# Changing a minibinder against a FecR domain protein

A proline in a loop, just after a serine and a glycine, is the landmark of this site on a FecR domain-containing protein from Geobacteraceae. Facing it is a 63-residue minibinder with three helices. Every structure and effect on binding described here is a computer prediction, not a measurement.

Target sequence: MTTTLFAGEAATITHVSGPLAVRKTGGATKAISIGSKIEEGDTVITEKRTYARLKFHDGSEVTLKPNSQFKVEAFSFDKEKPKNDSASLNLIKGGLRTITGQIGKRGNQDSYRMKTPAATIGVRGTIYDAHFCLGDSCGAIKPGLYLAVSNGSVVITNSEGSQTTLQVKAGQYVYVQNPVTPPVVLPVKPDLPFNPPPSVGANASGKSGGNQGGGRSMDCEVR

Starting binder: QDLDFKEMEKYFENLGKGDKEEYDKLFRRFAKKNLEYFLEKLKKLGVSEEDLKEYEEYYKEAQ

A model of the two together, with the target as the first chain:
């Protein structure tokens, strides 16, 4: 086994379709690519035409859409210690698709949280899409958070005001306009395309990670 | 110099079936062909001149 895990390491970049960067906790922004490690505190940043896929240590996968900022606030997974499971993730802007892993399935469903400016998403063994936009980044759609559940279910709670919790089942679409507005079910699918290149968007989790030494990138630093 | 997503998608469609090493090689060739675009976008995101130079050297030598 040639892979070395360090404290705070949460995920590896497994697929990327363009330039990709990470903002470190100290504020430095670095170029990253296939094989780069993502640590607690990192914010992954995609450009206008870049998709990127992250594989987390609990087996979950996140595929980021273009124009996204996604922060790993906390991540703890030890197969021997389920009670210490924690995933606190933050979609600051843009969109993603998540296929959940073991965190949230090992006795404490509250161990997984995907935060956005408008609401917090908890999972019940799911595949979901989330998209958050404000201002010009929304194009023709209304600003706010959009959530679509493809498999399983989620719970979503707006961040402030009423803090209303809504259970969202597979096939449902939900919108949260701002943090003080309760989530509402949409009657029709919103037009929020998720069209990664085939090399990034394959549903099969066919990669075990970039453990070959030749997976070099600018951000090859080991922590 | 904008990246042509249609060209990029054609490039990856034929290679998405390969193993991980083959995918990595093809991505490196893609990045090399589009290196000016990659550097421009990374610079706008705030990547330092030193890191950009290292990035350029790595991908300029890709096969």
């Amino acid at each position: 086994m040639t892979t070395t895990l360090f404290a705070g390491e949460a995920a590896t970049i497994t697929h990327v379709s363009g330039p990709l960067a990470v903002r470190k906790t100290g504020g430095a922004t670095k170029a990253i690519s296939i094989g780069s490690k993502i640590e607690e505190g990192d914010t992954v940043i995609t450009e206008k035409r870049t998709y990127a896929r992250l594989k987390f240590h609990d087996g979950s996968e996140v595929t980021l859409k273009p124009n996204s900022q996604f922060k790993v606030e906390a991540f703890s997974f030890d197969k021997e210690k389920p009670k210490n499971d924690s995933a606190s993730l933050n979609l600051i802007k843009g969109g993603l698709r998540t296929i959940t892993g073991q965190i949230g399935k090992r006795g404490n469903q509250d161990s997984y949280r995907m935060k956005t400016p408008a609401a917090t998403i908890g999972v019940r063994g799911t595949i979901y899409d989330a998209h958050f936009c404000l201002g010009d980044s929304c194009g023709a759609i209304k600003p706010g958070l959009y959530l679509a559940v493809s498999n399983g279910s989620v719970v979503i709670t707006n961040s402030e005001g009423s803090q209303t919790t809504l259970q969202v089942k597979a096939g449902q679409y939900v919108y949260v306009q701002n943090p003080v507005t309760p989530p509402v079910v949409l009657p029709v699918k919103p037009d929020l395309p998720f069209n990664p290149p085939p090399s990034v968007g394959a549903n099969a989790s066919g990669k075990s990670g970039g453990n070959q030494g030749g997976g070099r990138s600018m951000d090859c630093e080991v922590r | 110099q904008d990246l042509d997503f249609k060209e990029m998608e054609k490039y990856f469609e034929n290679l998405g079936k390969g193993d991980k090493e083959e995918y990595d090689k093809l991505f490196r060739r893609f990045a090399k062909k589009n290196l000016e675009y990659f550097l421009e976008k990374l610079k706008k995101l705030g990547v330092s001149e030193e890191d950009l130079k290292e990035y350029e050297e790595y991908y300029k030598e890709a096969q």

That proline is the target's Pro19, and the binder's second helix lies across it. Each variant is compared with the working design, the best so far.

## E54K

Q: What does reversing a charge in the third helix with E54K do?

A: The variant ranks far worse. Binder Glu54 has no steady target contact, yet with lysine there the binder cannot be placed reliably. The contacts do not explain this.

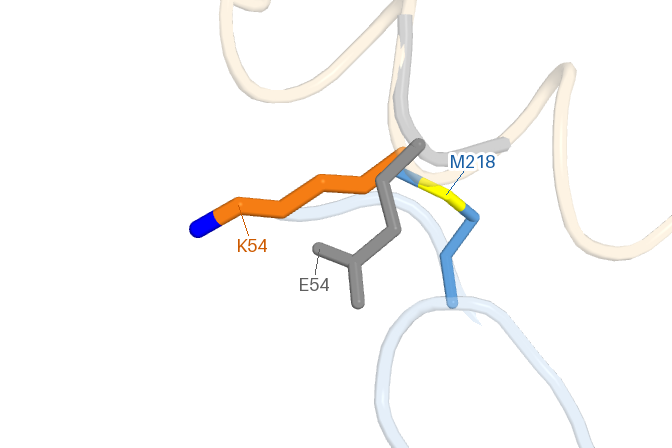
E54K overlaid on the earlier pose near target Met218, with the old side chain gray, the new one orange and the target's residues blue. These views use one predicted model apiece and draw its polar contacts as dashes; the text follows the consensus of the predictions, so the two can differ.

## K41R

Q: How does K41R, in the second helix, fare?

A: Predicted affinity is higher, and this becomes the working design. Like the lysine, binder Arg41 rests against target Pro19 and Glu47, close to the like charge of Lys48. It also forms a salt bridge with Glu47, probably helped by its longer reach and broad charged tip. The binder shifts, bringing its Phe12 against target Tyr51 and its Phe27 against target Gly18.

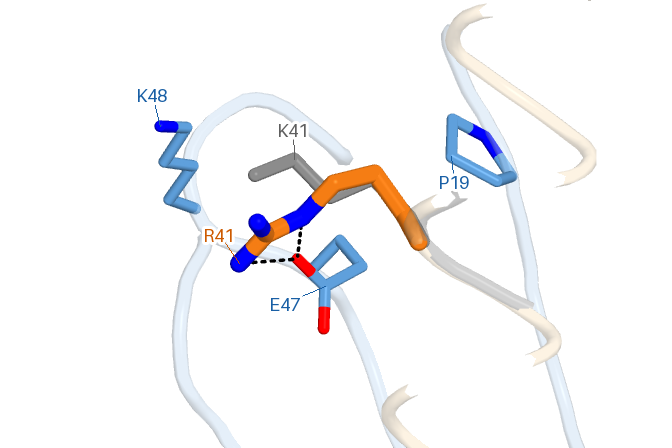
K41R with target Pro19, Glu47 and Lys48.

## F38T

Q: What follows from F38T, one turn earlier?

A: It ranks worse. Binder Phe38 covers target Gly18 and Pro19, whereas threonine reaches only the proline, and the pose moves. Glycine leaves the backbone open to a flat ring, which a short, branched side chain probably cannot replace.

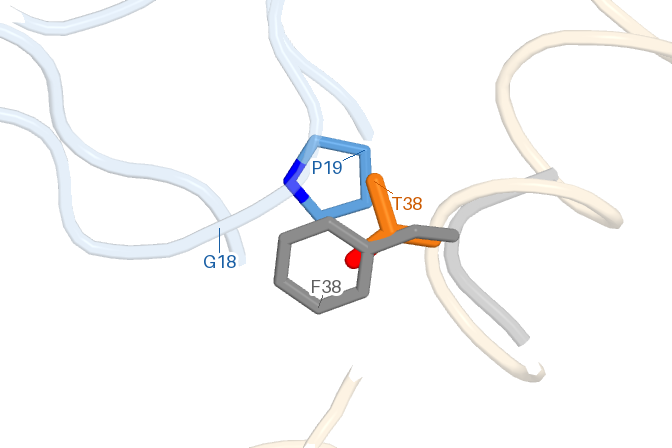
F38T with target Gly18 and Pro19.

## S48T

Q: What about S48T, in the loop before the third helix?

A: The ranking is about the same, so serine stays. Either residue only grazes target Thr29, which suggests that an added methyl group has little to engage.

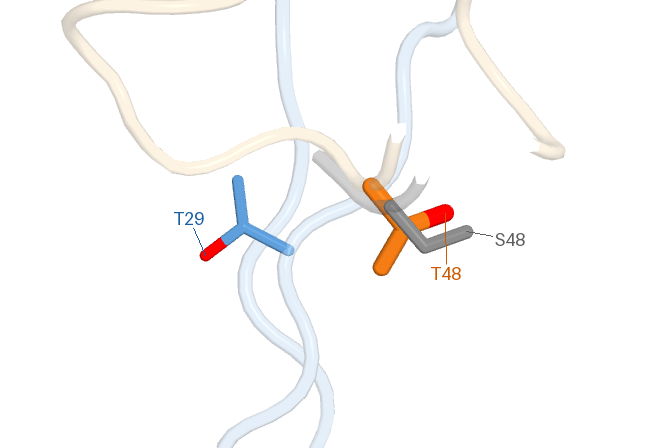
S48T with target Thr29.

## V47A

Q: How does V47A, next door, turn out?

A: Predicted affinity is far lower. Binder Val47 nestles against the target strand at Thr29, Lys30 and Ala31. Alanine loses that hold and merely brushes target Arg23 and Ile92 in a shifted pose. Valine's nonpolar branches appear to anchor this end of the binder.

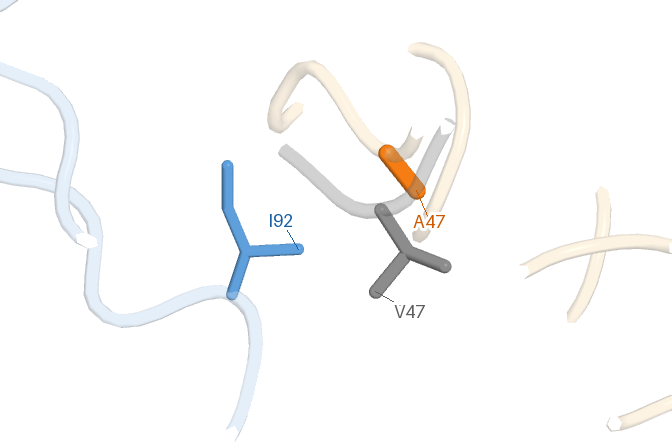
V47A with target Ile92, the old binder overlaid on the new pose.

## E13L

Q: What happens with E13L, in the first helix?

A: The variant ranks better and becomes the working design, keeping Arg41. Binder Glu13 has no steady contact by this stage, while leucine settles against target Tyr51, Pro197 and Pro198. These rings plausibly suit a hydrophobic side chain better than a charged one. As the pose adjusts, binder Glu9 also gains a hydrogen bond to Tyr51.

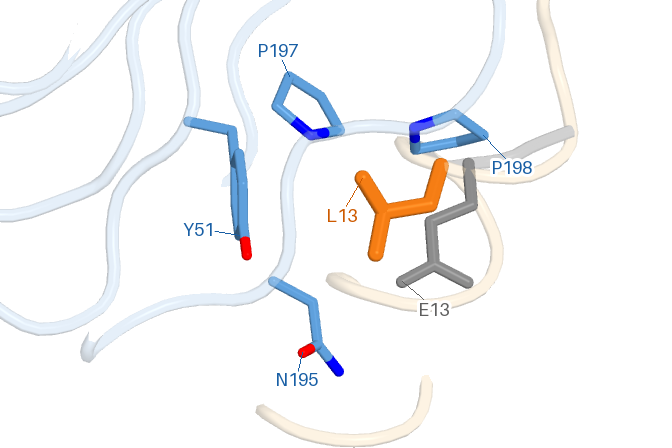
E13L with target Tyr51, Asn195, Pro197 and Pro198.

## G46Y

Q: Where does G46Y, in the loop after the second helix, lead?

A: To a far worse ranking. Binder Gly46 only skims target Thr29, and the tyrosine variant has no dependable binding position. Glycine can adopt backbone angles that strain other residues, so the turn itself may need it.

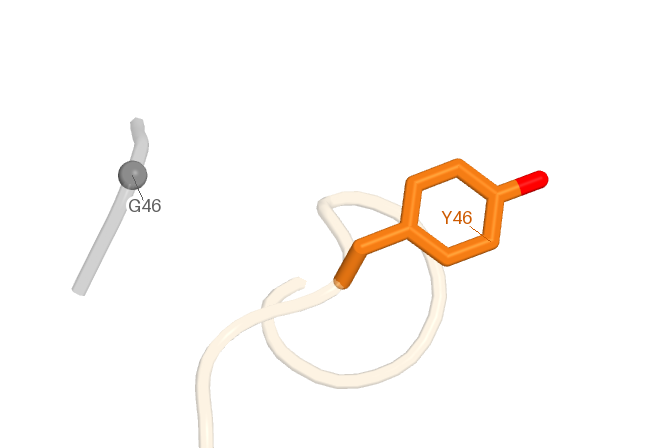
G46Y overlaid on the earlier pose, with no target residue close enough to draw.

## M8S

Q: What is the effect of M8S, in the first helix?

A: Predicted affinity is lower. Binder Met8 reaches target Ser17, but serine, probably too short, makes no lasting contact. The binder shifts, and its Glu9 hydrogen bond and Leu13 contact with target Tyr51 are lost.

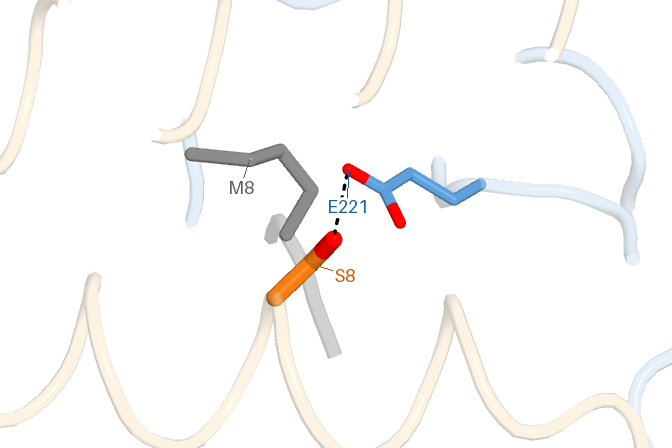
M8S with target Glu221, the old binder overlaid on the new pose.

## L13M

Q: How does L13M compare?

A: It ranks about level, and leucine is kept. Methionine still meets target Tyr51 but leaves Pro197 and Pro198, while binder Leu15 picks up target His15. Hydrophobic contact with the tyrosine may therefore matter more here than reaching the prolines.

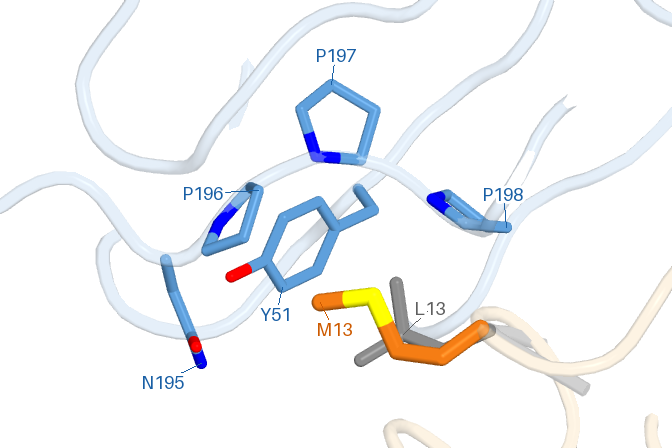
L13M with target Tyr51 and Asn195 through Pro198.

## F27S

Q: What comes of F27S, in the second helix?

A: Predicted affinity is much lower. Binder Phe27 spans target Val16, Ser17, Gly18 and Ile34, and serine retains only Ile34. The first helix also slips from target Tyr51 and His15. A small polar group seems unable to cover this broad surface.

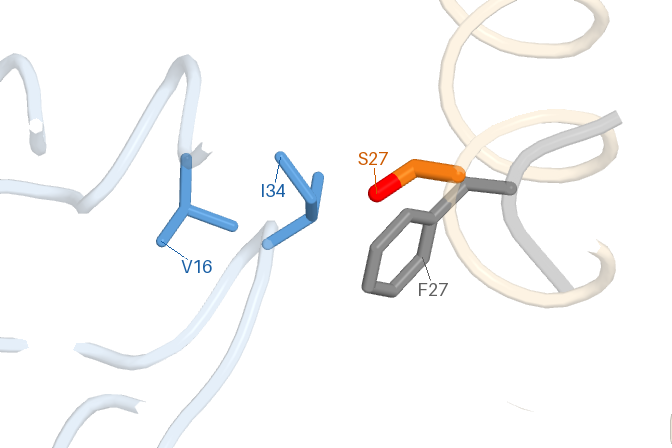
F27S with target Val16 and Ile34, the old binder overlaid on the new pose.

## L45N

Q: And L45N, at the end of that helix?

A: This ranks far worse. Binder Leu45 lies against target Ile45 and Glu47. With asparagine, the binder takes a different pose, where the new residue touches target Pro117 and Pro179 and hydrogen-bonds to Glu160. A polar amide is probably a poor partner for the original isoleucine.

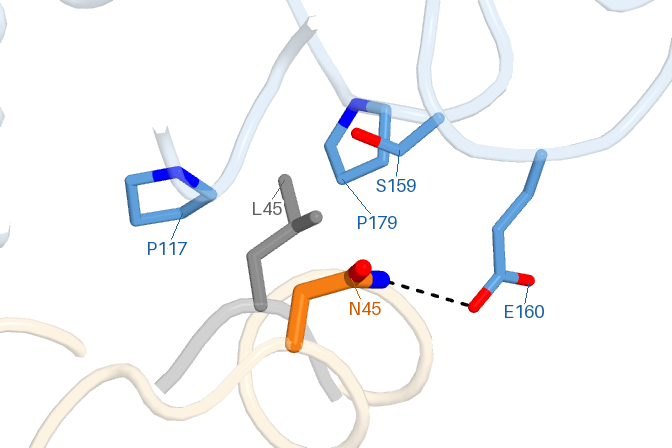
L45N with target Pro117, Ser159, Glu160 and Pro179, the old binder overlaid on the new pose.

## Y55L

Q: What does Y55L do in the third helix?

A: The ranking is much worse. Binder Tyr55 presses on target Ala31, which leucine hardly reaches. The shifted pose gains a salt bridge from binder Asp51 to target Lys30, but the first helix loses contacts with target Ser17 and Tyr51. So small a partner as alanine may call for the ring's reach.

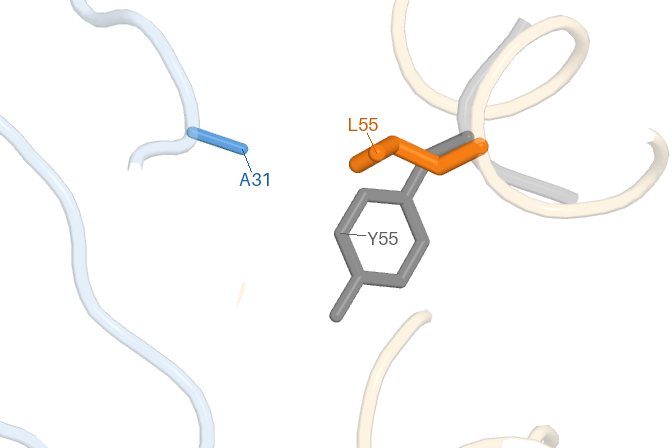
Y55L with target Ala31, the old binder overlaid on the new pose.

## F27V

Q: How does F27V perform?

A: Predicted affinity is far lower. Valine keeps target Val16 but gives up Ser17, Gly18 and Ile34, and binder Lys20 loses its hydrogen bond to the backbone of target Thr14. Taken with the serine variant, this suggests that the position needs phenylalanine's size and shape as well as its hydrophobicity.

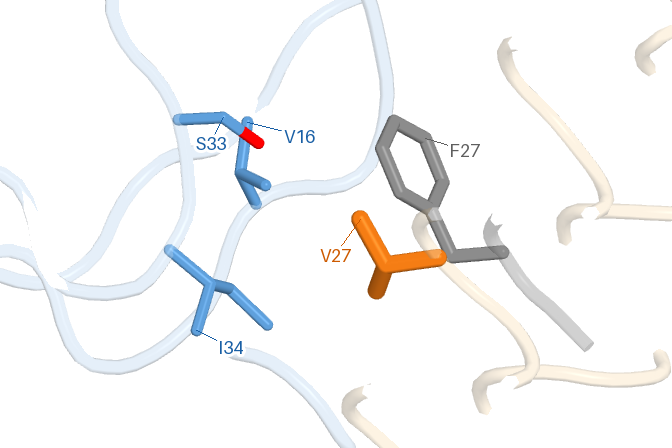
F27V with target Val16, Ser33 and Ile34, the old binder overlaid on the new pose.

## F5Q

Q: What results from F5Q, early in the first helix?

A: The variant ranks far worse. Binder Phe5 leans on target Arg49, whereas glutamine ends up against Met218. The binder moves, parting its Glu9 from target Tyr51 and its Phe12 from target His15. Aromatic rings pair well with arginine, and this pairing may steady the helix.

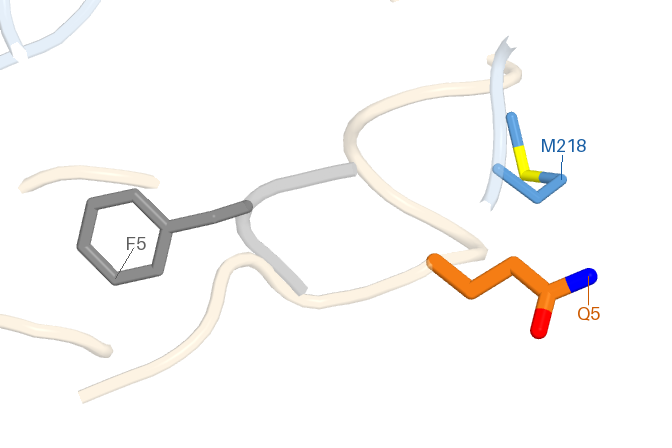
F5Q with target Met218, the old binder overlaid on the new pose.

## D51I

Q: How does the design respond to D51I, in the third helix?

A: Its predicted affinity is much lower. Binder Asp51 hydrogen-bonds to the backbone of target Ala31. Isoleucine's side chain cannot do so, and it meets target Ile92 in a shifted pose. The lost bond may help fix the helix in place.

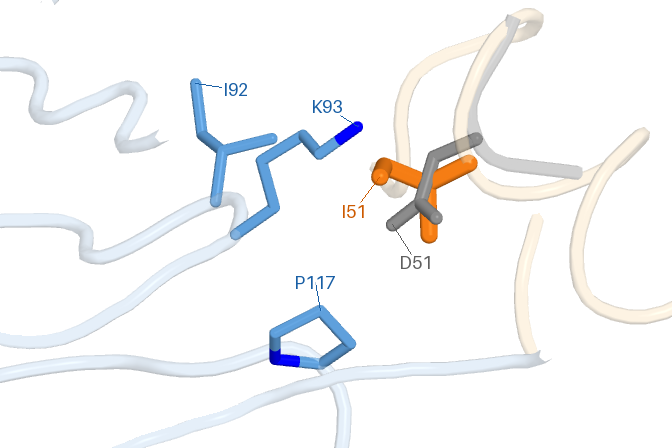
D51I with target Ile92, Lys93 and Pro117, the old binder overlaid on the new pose.

## F38W

Q: What does F38W bring to the second helix?

A: A worse ranking. Tryptophan covers target Gly18 and Pro19 just as phenylalanine does, but the pose shifts, costing binder Glu9 and Phe12 their respective contacts with target Tyr51 and His15. Since threonine also ranks worse, phenylalanine seems the best fit in size among those tried.

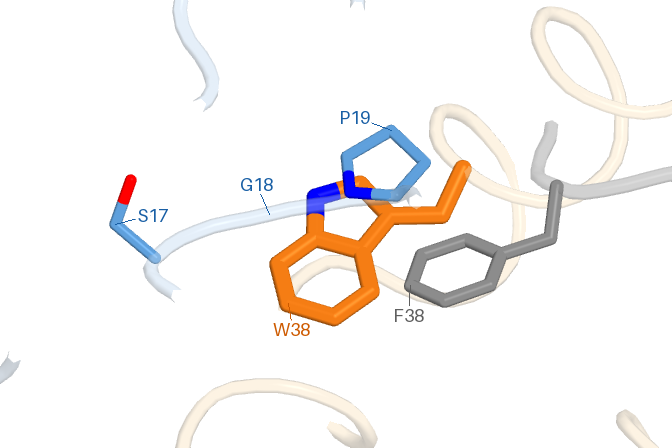
F38W with target Ser17, Gly18 and Pro19.

## G16L

Q: What about G16L, in the loop after the first helix?

A: Predicted affinity is essentially unchanged, and glycine remains. Neither residue has a steady target contact. Binder Leu15 gains target His15 and Arg53 while binder Leu13 loses target Pro197, with no evident net benefit.

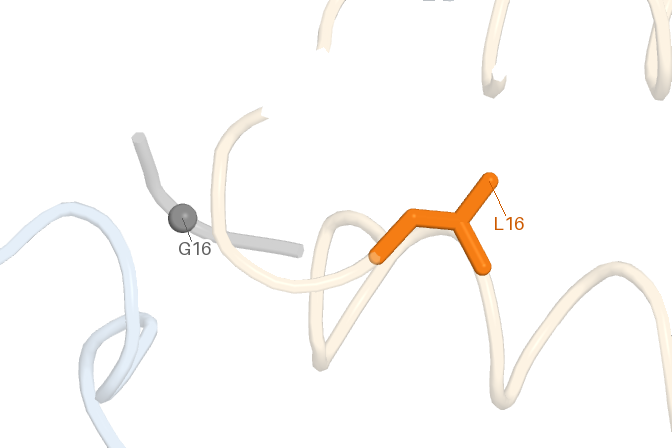
G16L, the old binder overlaid on the new pose, with no target residue close enough to draw.

## D51E

Q: How does D51E, which keeps the charge, come out?

A: It ranks far worse. Glutamate lies against target Lys30 without aspartate's hydrogen bond to the Ala31 backbone, and the pose shifts. Both replacements here lose that bond, suggesting a need for a polar side chain of just the right length.

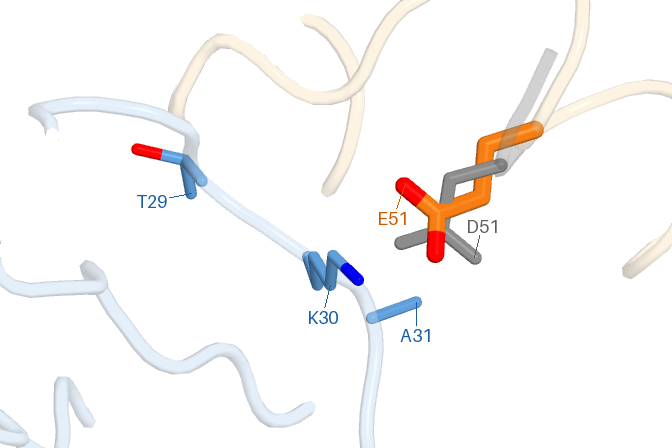
D51E with target Thr29, Lys30 and Ala31.

## The resulting design

The best design carries K41R and E13L. It ranks far better than the start, and its interface is predicted with confidence.

Final binder: QDLDFKEMEKYFLNLGKGDKEEYDKLFRRFAKKNLEYFLERLKKLGVSEEDLKEYEEYYKEAQ

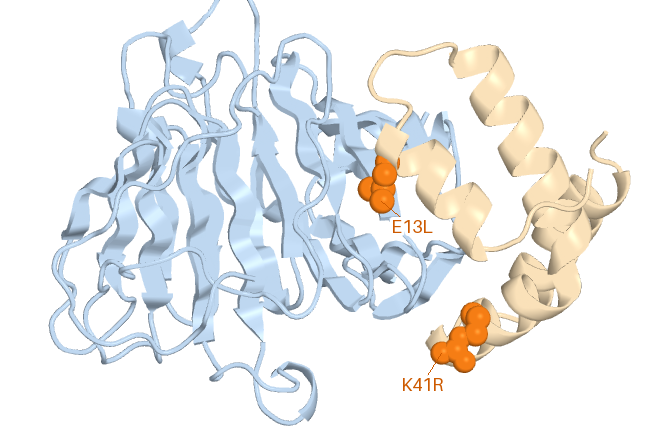
The final complex, with the target pale blue, the binder pale orange and the changed side chains as orange spheres.

## What this target wants

Around the target's Val16 to Pro19, the predictions favor phenylalanine at binder positions 27 and 38, with Arg41 bridging to target Glu47. The binder's hydrophobic Leu45 suits target Ile45. Along the strand from Thr29 to Ala31, they favor the binder's branched Val47, short hydrogen-bonding Asp51 and aromatic Tyr55.

In the first helix, they favor Phe5 against target Arg49, Met8 reaching target Ser17, and leucine or methionine at position 13 beside target Tyr51. Binder Phe12 and Tyr23 also make broad contact, though neither is tested.

The predictions disfavor shrinking the nonpolar contact residues or making them polar, enlarging Phe38, and altering the length or polarity of Asp51. Even positions with little contact need care: G46Y and E54K rank far worse, while S48T and G16L gain nothing.